The target is a recombinase from Bacillota, possibly a single domain of the full protein.

Target sequence: MYFKEPFDKEKIEKQHEELLNIFKEDLSNLSDKTIKKHVQNVDFFINEYLLNRNNANYEEVNNEVDLFFRDFFIRKCMWSSPNSIKETAASFKKFYKSMMNHDKFKKDDYKCLCDTIKDEMKSWQESCDYYDSGKPNWDPFKF

Starting minibinder sequence: DLRERIRAMARRAADSGLEIDEEILDRLASRIVVEYLGDEEFALDDPEADARYYSLWDATYEQLAADIEELR

Folding the sequences together gives this model.
């Protein structure tokens, strides 16, 4: 029970790079800007949050996605908003569907991710609104 | 209309004195498109709504960037 394999961050980082290349190719019917947006959203999650902060690889999404949107994303992304949560979740669904289609993510886990996003989206967006309500008016582009 | 929303945001961005990088353009384009669509919600499970959203987002991003550069 107490034995864990050593965490090899460099190996996982290379794995994630390959997965992002596969993802990019699966999106080839979209514009370059849209592809970049989806890839950047996923890169932030699997590398900045999962790998660098939580010592986890991309497969841990169902263990980590709730706290990511409820806390980390809101605090770390200067321009976060209820819509940016929705856009980022859309990128996650596209990525994990790509991984499932390439036999790199289980179908049951993909279904779980989709259910979590559907069930929690309103709560995540409400957390974002609550966080913003406690701050001074810092957004110079609000109309 | 969408063009008016883009132009208004571009003027605000050009007047702000802030450096407008790709991340800021991304978020401003998203805000413009969401406000333009109003109650027509971006639906995660609807491929046609998804395609419409990102098509508008792409066009908005490009036009916003061009307008900001023109107004500076």
């Amino acid at each position: 029970m107490y034995f864990k394999e050593p965490f090899d961050k460099e190996k996982i980082e290379k794995q994630h790079e390959e997965l992002l290349n596969i993802f990019k190719e699966d999106l080839s019917n979209l514009s370059d800007k849209t592809i970049k947006k989806h890839v950047q959203n996923v890169d932030f999650f699997i590398n900045e949050y999962l790998l660098n902060r939580n010592n986890a690889n991309y497969e841990e999404v169902n263990n980590e996605v709730d706290l990511f949107f409820r806390d980390f994303f809101i605090r770390k992304c200067m321009w976060s908003s209820p819509n940016s949560i929705k856009e980022t979740a859309a990128s996650f669904k596209k990525f994990y569907k790509s991984m499932m289609n390439h036999d790199k993510f289980k179908k049951d886990d993909y279904k779980c991710l989709c259910d979590t996003i559907k069930d929690e989206m309103k709560s995540w967006q409400e957390s974002c609104d609550y966080y913003d309500s406690g701050k001074p008016n810092w957004d110079p582009f609000k109309f | 209309d969408l063009r008016e929303r883009i132009r208004a945001m571009a003027r605000r961005a050009a007047d702000s004195g802030l450096e407008i990088d790709e991340e800021i353009l991304d978020r401003l384009a998203s805000r413009i498109v969401v406000e333009y669509l109003g109650d027509e919600e971006f639906a995660l499970d609807d491929p046609e709504a998804d395609a419409r959203y990102y098509s508008l987002w792409d066009a908005t991003y490009e036009q916003l960037a061009a307008d900001i550069e023109e107004l500076r």

Every structure and every effect on binding described here is predicted by computation, and none has been measured.

The first variant changes binder arginine 12 to tryptophan. In the first helix, Arg12 hydrogen-bonds to the backbone of target Pro140 and Lys142 and lies against Phe141 and Phe143. The edit is predicted to weaken binding, so the starting design remains the reference, the best design so far and the basis for each new edit. Trp12 touches only Pro140, and binder Ser16 and Leu18 lose hold of target Phe141, although binder Ser30 gains a hydrogen bond to target Lys37. A rigid ring probably cannot replace arginine's flexible reach toward the backbone of the target's tail.

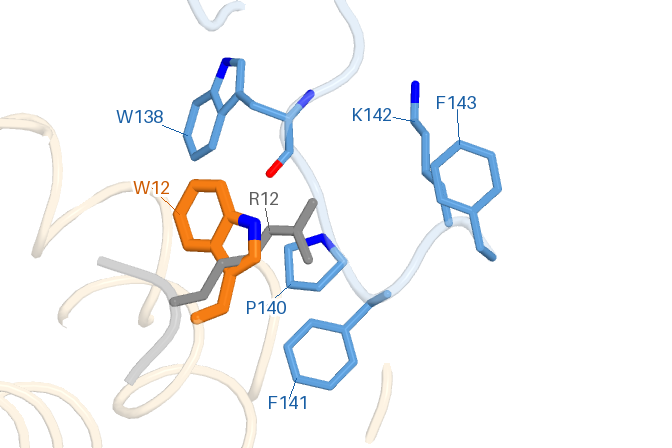
Binder arginine 12 to tryptophan near target Pro140, Phe141, Lys142 and Phe143, with the old side chain gray, the new one orange and target residues blue. These views use one predicted model apiece and draw its polar contacts as dashes; a bond that most other predictions lack is treated as absent in the text.

Next comes leucine 18 to glutamine, in the binder's first loop, where the leucine rests on target Pro140 and Phe141. Weaker binding is predicted, and the edit is dropped. Gln18 keeps Pro140 but loses Phe141, and binder Arg12 gives up its hydrogen bond to Pro140. A polar amide is likely a poorer partner than leucine for an aromatic ring.

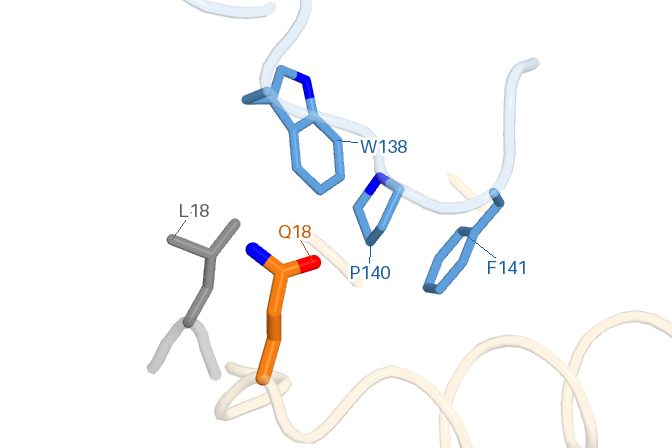
Binder leucine 18 to glutamine beside target Trp138, Pro140 and Phe141.

One variant combines glutamate 22 to glutamine, glutamate 23 to arginine and phenylalanine 42 to aspartate. In the binder's second helix, Glu22 forms a salt bridge with target Lys36 and Glu23 grazes Trp79. Phe42, in the following loop, packs against target Lys86, Glu87 and Ala90, and its backbone hydrogen-bonds to Lys86. The combination is predicted to be severely damaging and is discarded. Gln22 still hydrogen-bonds to Lys36 and Arg23 brushes target Met78, but Asp42 makes no lasting contact, and binder Arg12 slips off target Phe141. Replacing a ring with a negative charge near Glu87 is a plausible cause, though the edits cannot be separated.

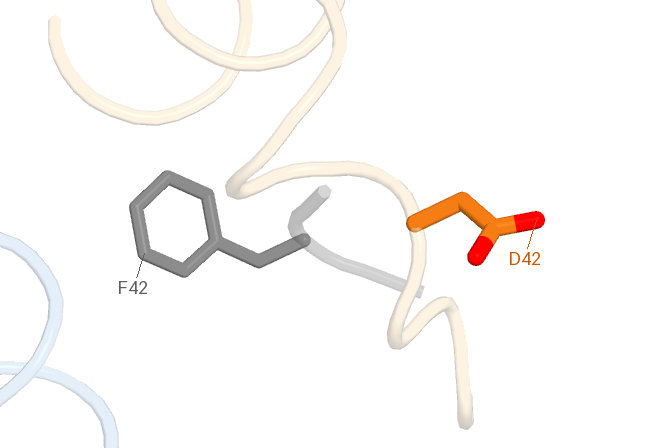
Binder phenylalanine 42 to aspartate, with the old binder laid onto the new pose.

Valine 34 to glutamine alters a second-helix residue that sits against target Asn83. This is predicted to weaken binding, and valine stays. Gln34 adds a hydrogen bond to the Asn83 backbone, but binder Tyr53 loses its own bond to Asn83 and binder Leu44 leaves target Lys86. The longer side chain may disturb its neighbors, costing more than the new bond provides.

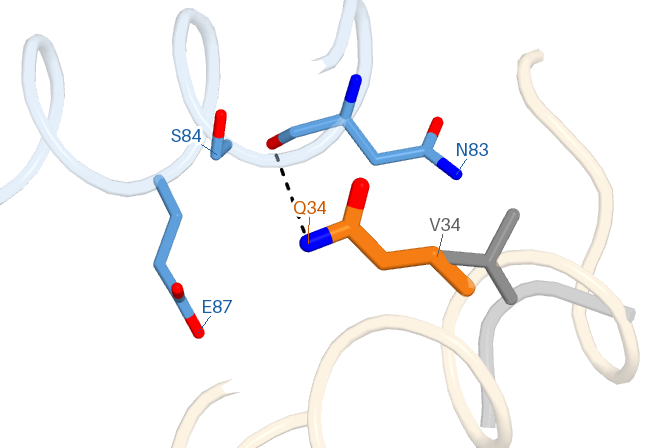
Binder valine 34 to glutamine near target Asn83, Ser84 and Glu87.

In the binder's second loop, leucine 44 to valine shortens a side chain that touches target Lys86 and Ala90. The edit is predicted to be damaging and is not kept. Val44 contacts Lys86 and Lys93 but no longer Ala90, suggesting that it is too short to fill this nonpolar patch.

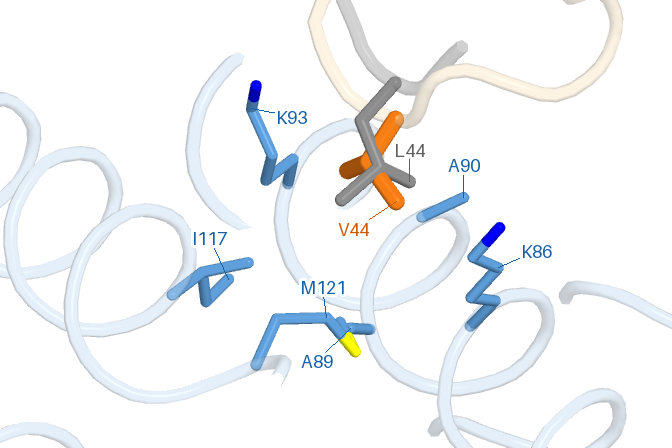
Binder leucine 44 to valine among target Lys86, Ala89, Ala90, Lys93, Ile117 and Met121.

Glutamate 22 to glutamine returns, now with aspartate 45 to tyrosine and tyrosine 61 to arginine. Binder Glu22 and Asp45 form salt bridges with target Lys36 and Lys93, respectively, and Tyr61, in the third helix, leans on Lys33. Binding is predicted to weaken greatly, and the reference stands. The variant has no reliable placement on the target, so its contacts cannot be read. Removing acids and adding a positive charge probably suits this lysine-rich surface poorly, but no single edit can be blamed.

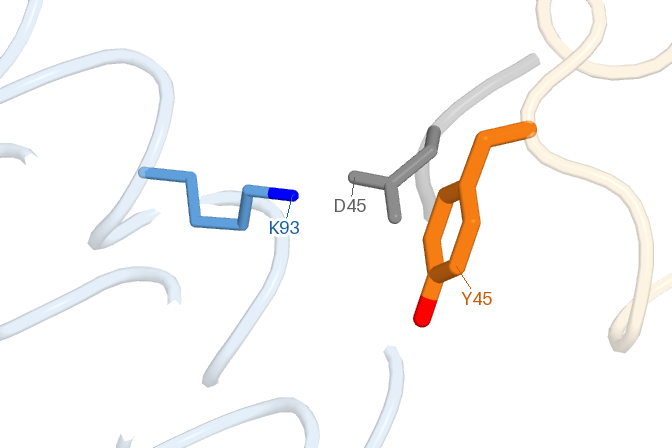
Binder aspartate 45 to tyrosine near target Lys93, with the variant laid onto the earlier design's pose.

Tyrosine 61 to lysine, on its own, replaces the binder ring that lies against target Lys33. The prediction is much weaker binding, and tyrosine is retained. The binder settles in a different position, where Lys61 has no stable partner. Lost packing and repulsion from Lys33 are likely reasons, and both could also apply to the arginine tried here.

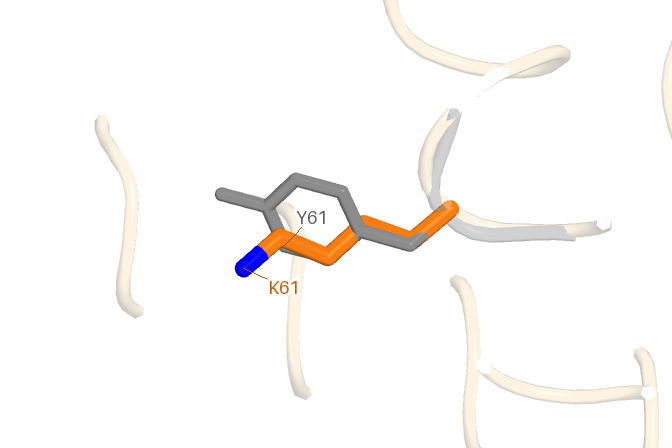
Binder tyrosine 61 to lysine, with the old binder laid onto the new pose.

Another variant joins alanine 13 to valine, arginine 27 to glutamate and glutamate 41 to methionine. Binder Ala13 touches target Phe141, and Glu41 pairs with Lys86. Binder Arg27 lies on target Trp79 and forms a salt bridge with Glu87, despite the like charge of Lys37 nearby. Together the edits are predicted to be highly damaging, and all are dropped. No dependable complex emerges. Reversing the charge beside Glu87, losing the pairing with Lys86 and crowding Phe141 could each contribute.

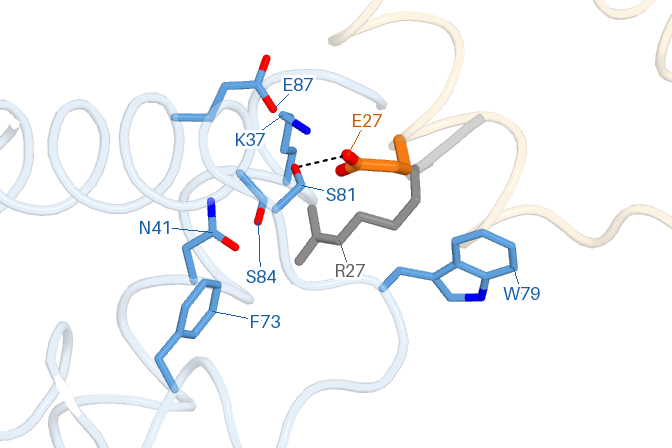
Binder arginine 27 to glutamate near target Lys37, Trp79 and Glu87.

Isoleucine 24 to valine trims a second-helix residue that packs against target Trp79. The edit is predicted to be tolerated, with essentially no change in binding, and the reference keeps isoleucine. Val24 loses Trp79 and only skims target Phe141. That particular contact may contribute little, provided the side chain stays compact and nonpolar.

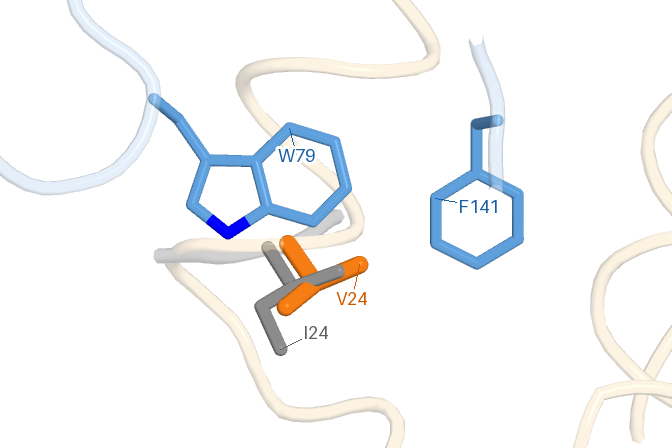
Binder isoleucine 24 to valine near target Trp79 and Phe141.

Isoleucine 24 to tryptophan is then combined with aspartate 50 to tryptophan and aspartate 58 to tryptophan. Binder Ile24 touches target Trp79, while in the third helix Asp50 pairs with target Lys94 and Asp58 hydrogen-bonds to Ser31 and Thr34. This variant is predicted to weaken binding sharply and is set aside. Its position on the target is uncertain. The bulky rings may not fit, and the aspartates' polar interactions are forfeited, but the individual costs are unknown.

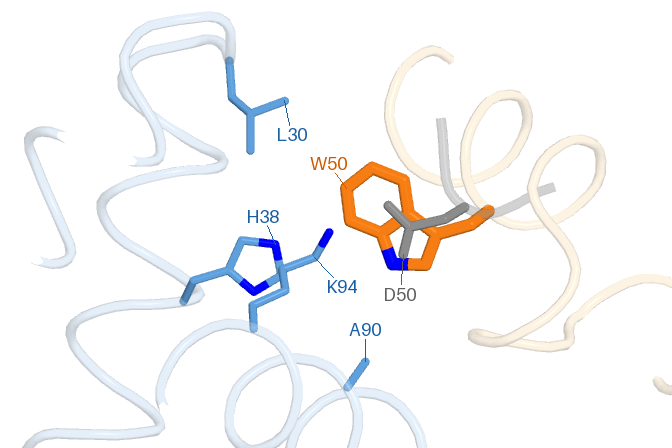
Binder aspartate 50 to tryptophan near target His38, Ala90 and Lys94, with the variant laid onto the earlier design's pose.

Glutamate 35 to aspartate shortens a second-helix acid that only just reaches target Phe143. The edit is predicted to be damaging, so glutamate remains. Asp35 has no persistent contact with the target. Losing so faint a contact hardly explains the result, though aspartate's lower preference for helices may matter.

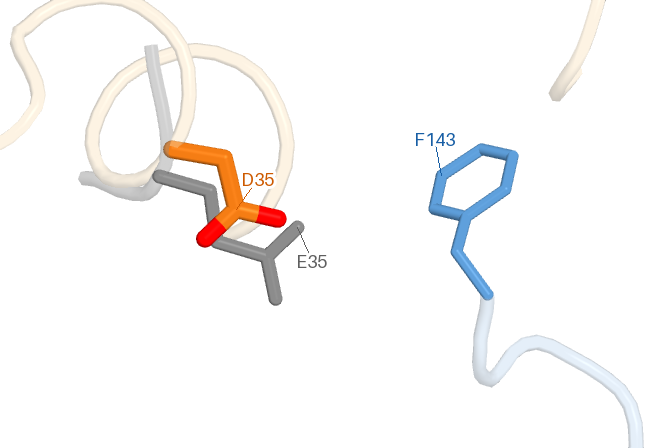
Binder glutamate 35 to aspartate near target Phe143.

The next variant carries serine 16 to aspartate, leucine 44 to valine and glutamate 62 to alanine. Binder Ser16 rests on target Phe141, Leu44 on Lys86 and Ala90, and Glu62 lightly touches Lys33. A large loss of binding is predicted, and the reference is unchanged. The model finds no convincing arrangement of the pair. Val44 is already unfavorable alone, and a charge against Phe141 or the loss of an acid near Lys33 may add to the harm.

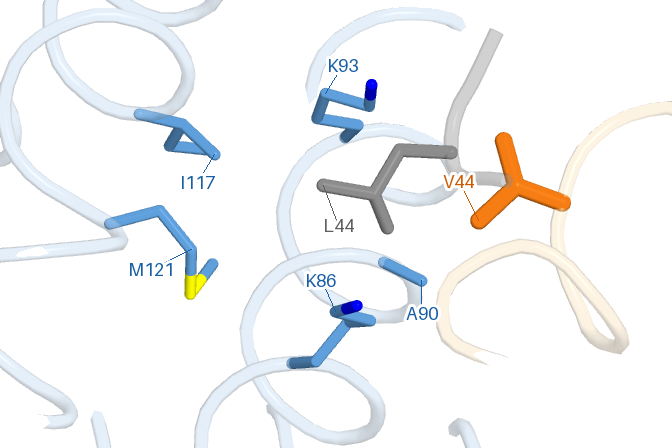
Binder leucine 44 to valine near target Lys86, Ala90, Lys93, Ile117 and Met121.

Valine 34 to leucine enlarges the binder side chain next to target Asn83 while keeping it nonpolar. This is predicted to be very damaging, and it is not adopted. No trustworthy binding geometry results. Since both glutamine and leucine fare worse than valine, the likeliest inference is that space here is tight, whatever the polarity.

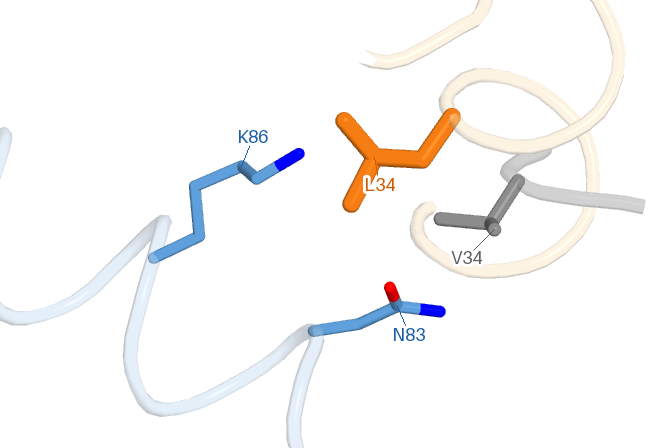
Binder valine 34 to leucine near target Asn83 and Lys86.

Tyrosine 54 to phenylalanine removes the hydroxyl from a third-helix ring that contacts target Thr34, Lys37 and His38. The edit is predicted to strengthen binding, and this variant becomes the reference. Phe54 keeps Lys37 and His38, leaves Thr34 and reaches Ala90 and Lys94, while binder Asp45 loses its salt bridge to target Lys93. The hydroxyl had no evident hydrogen-bond partner on the target, so removing it may let the ring settle between the target's helices without burying an unpaired polar group.

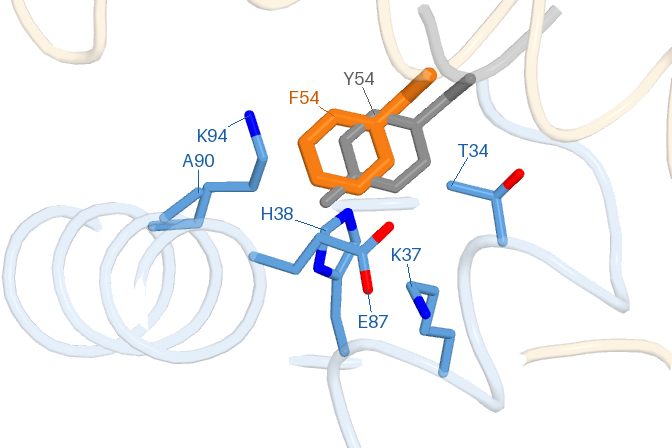
Binder tyrosine 54 to phenylalanine among target Thr34, Lys37, His38, Ala90 and Lys94.

Glutamate 62 to aspartate shortens a third-helix acid that makes only glancing contact with target Lys33. It is predicted to be advantageous and joins Phe54 in the new reference. Asp62 forms a salt bridge with Lys33, probably because the shorter side chain holds its charge in a better place.

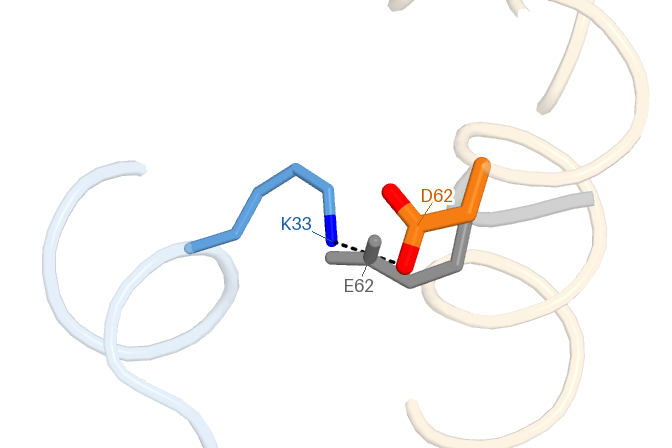
Binder glutamate 62 to aspartate beside target Lys33.

Glutamate 40 to aspartate, leucine 44 to methionine and aspartate 50 to glutamate are made together. In the reference, binder Glu40 has no regular target partner and Asp50 pairs with target Lys94. Binder Leu44 touches target Lys86 and Ala90, and its backbone hydrogen-bonds to Lys93. Stronger binding is predicted, and all three edits are carried forward.

Met44 keeps leucine's contacts and extends to target Ala89, Ile117 and Met121. Glu50 retains the salt bridge and adds packing against Ala90, while Asp40 brushes Lys86. Binder Glu41 and Asp45 gain salt bridges with target Lys86 and Lys118, respectively, though binder Phe42 leaves Glu87. Fuller coverage of the nonpolar patch by methionine would fit valine's poorer showing there, but the credit belongs to the set.

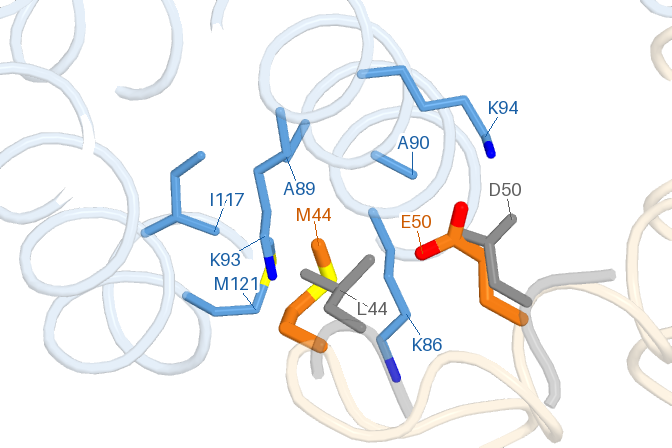
Binder leucine 44 to methionine and aspartate 50 to glutamate near target Lys86, Ala89, Ala90, Lys94, Ile117 and Met121.

This variant is the best overall, carrying Asp40, Met44, Glu50, Phe54 and Asp62. It is predicted to bind far more strongly than the starting design, with a confidently modelled interface.

Final minibinder sequence: DLRERIRAMARRAADSGLEIDEEILDRLASRIVVEYLGDDEFAMDDPEAEARYFSLWDATYDQLAADIEELR

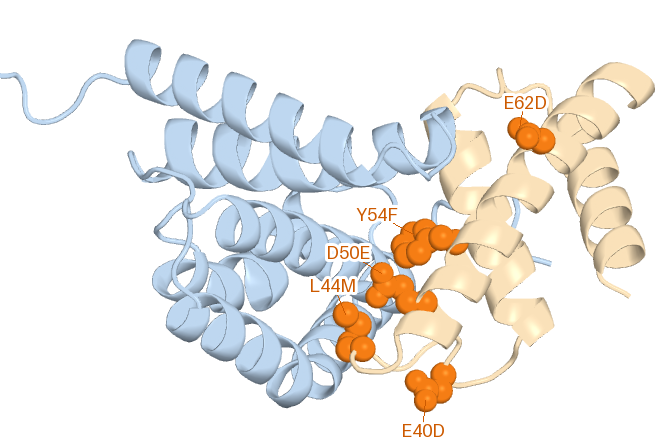
The whole final complex, with the target pale blue, the binder pale orange and side chains that differ from the start shown as orange spheres.

For this target, the predictions favor nonpolar packing bordered by well-placed acids. At the target's tail, binder Leu18 covers Pro140 and Phe141, and arginine is preferred over tryptophan at position 12, although in the final model it only packs against Phe143. Binder position 24, near target Trp79, accepts isoleucine or valine, while position 34, against Asn83, favors valine over longer side chains. Along the target's helices, the best design places Phe42 against Lys86 and Ala90, a long, flexible Met44 toward Ile117 and Met121, and Phe54 between His38 and Ala90. Target Lys33 is best met by an aromatic ring at binder position 61 and an aspartate at 62. Acids at binder positions 22, 26, 41, 45, 50 and 58 pair with the target's lysines, though none is tested alone.

The predictions argue against a positive charge at binder position 61, a polar replacement for Leu18, extra bulk at 34, and shortening Leu44 or Glu35. Variants that strip several acids or add several large rings also fare poorly, as does the one that trades Phe42 for a charge, although those results apply to whole combinations.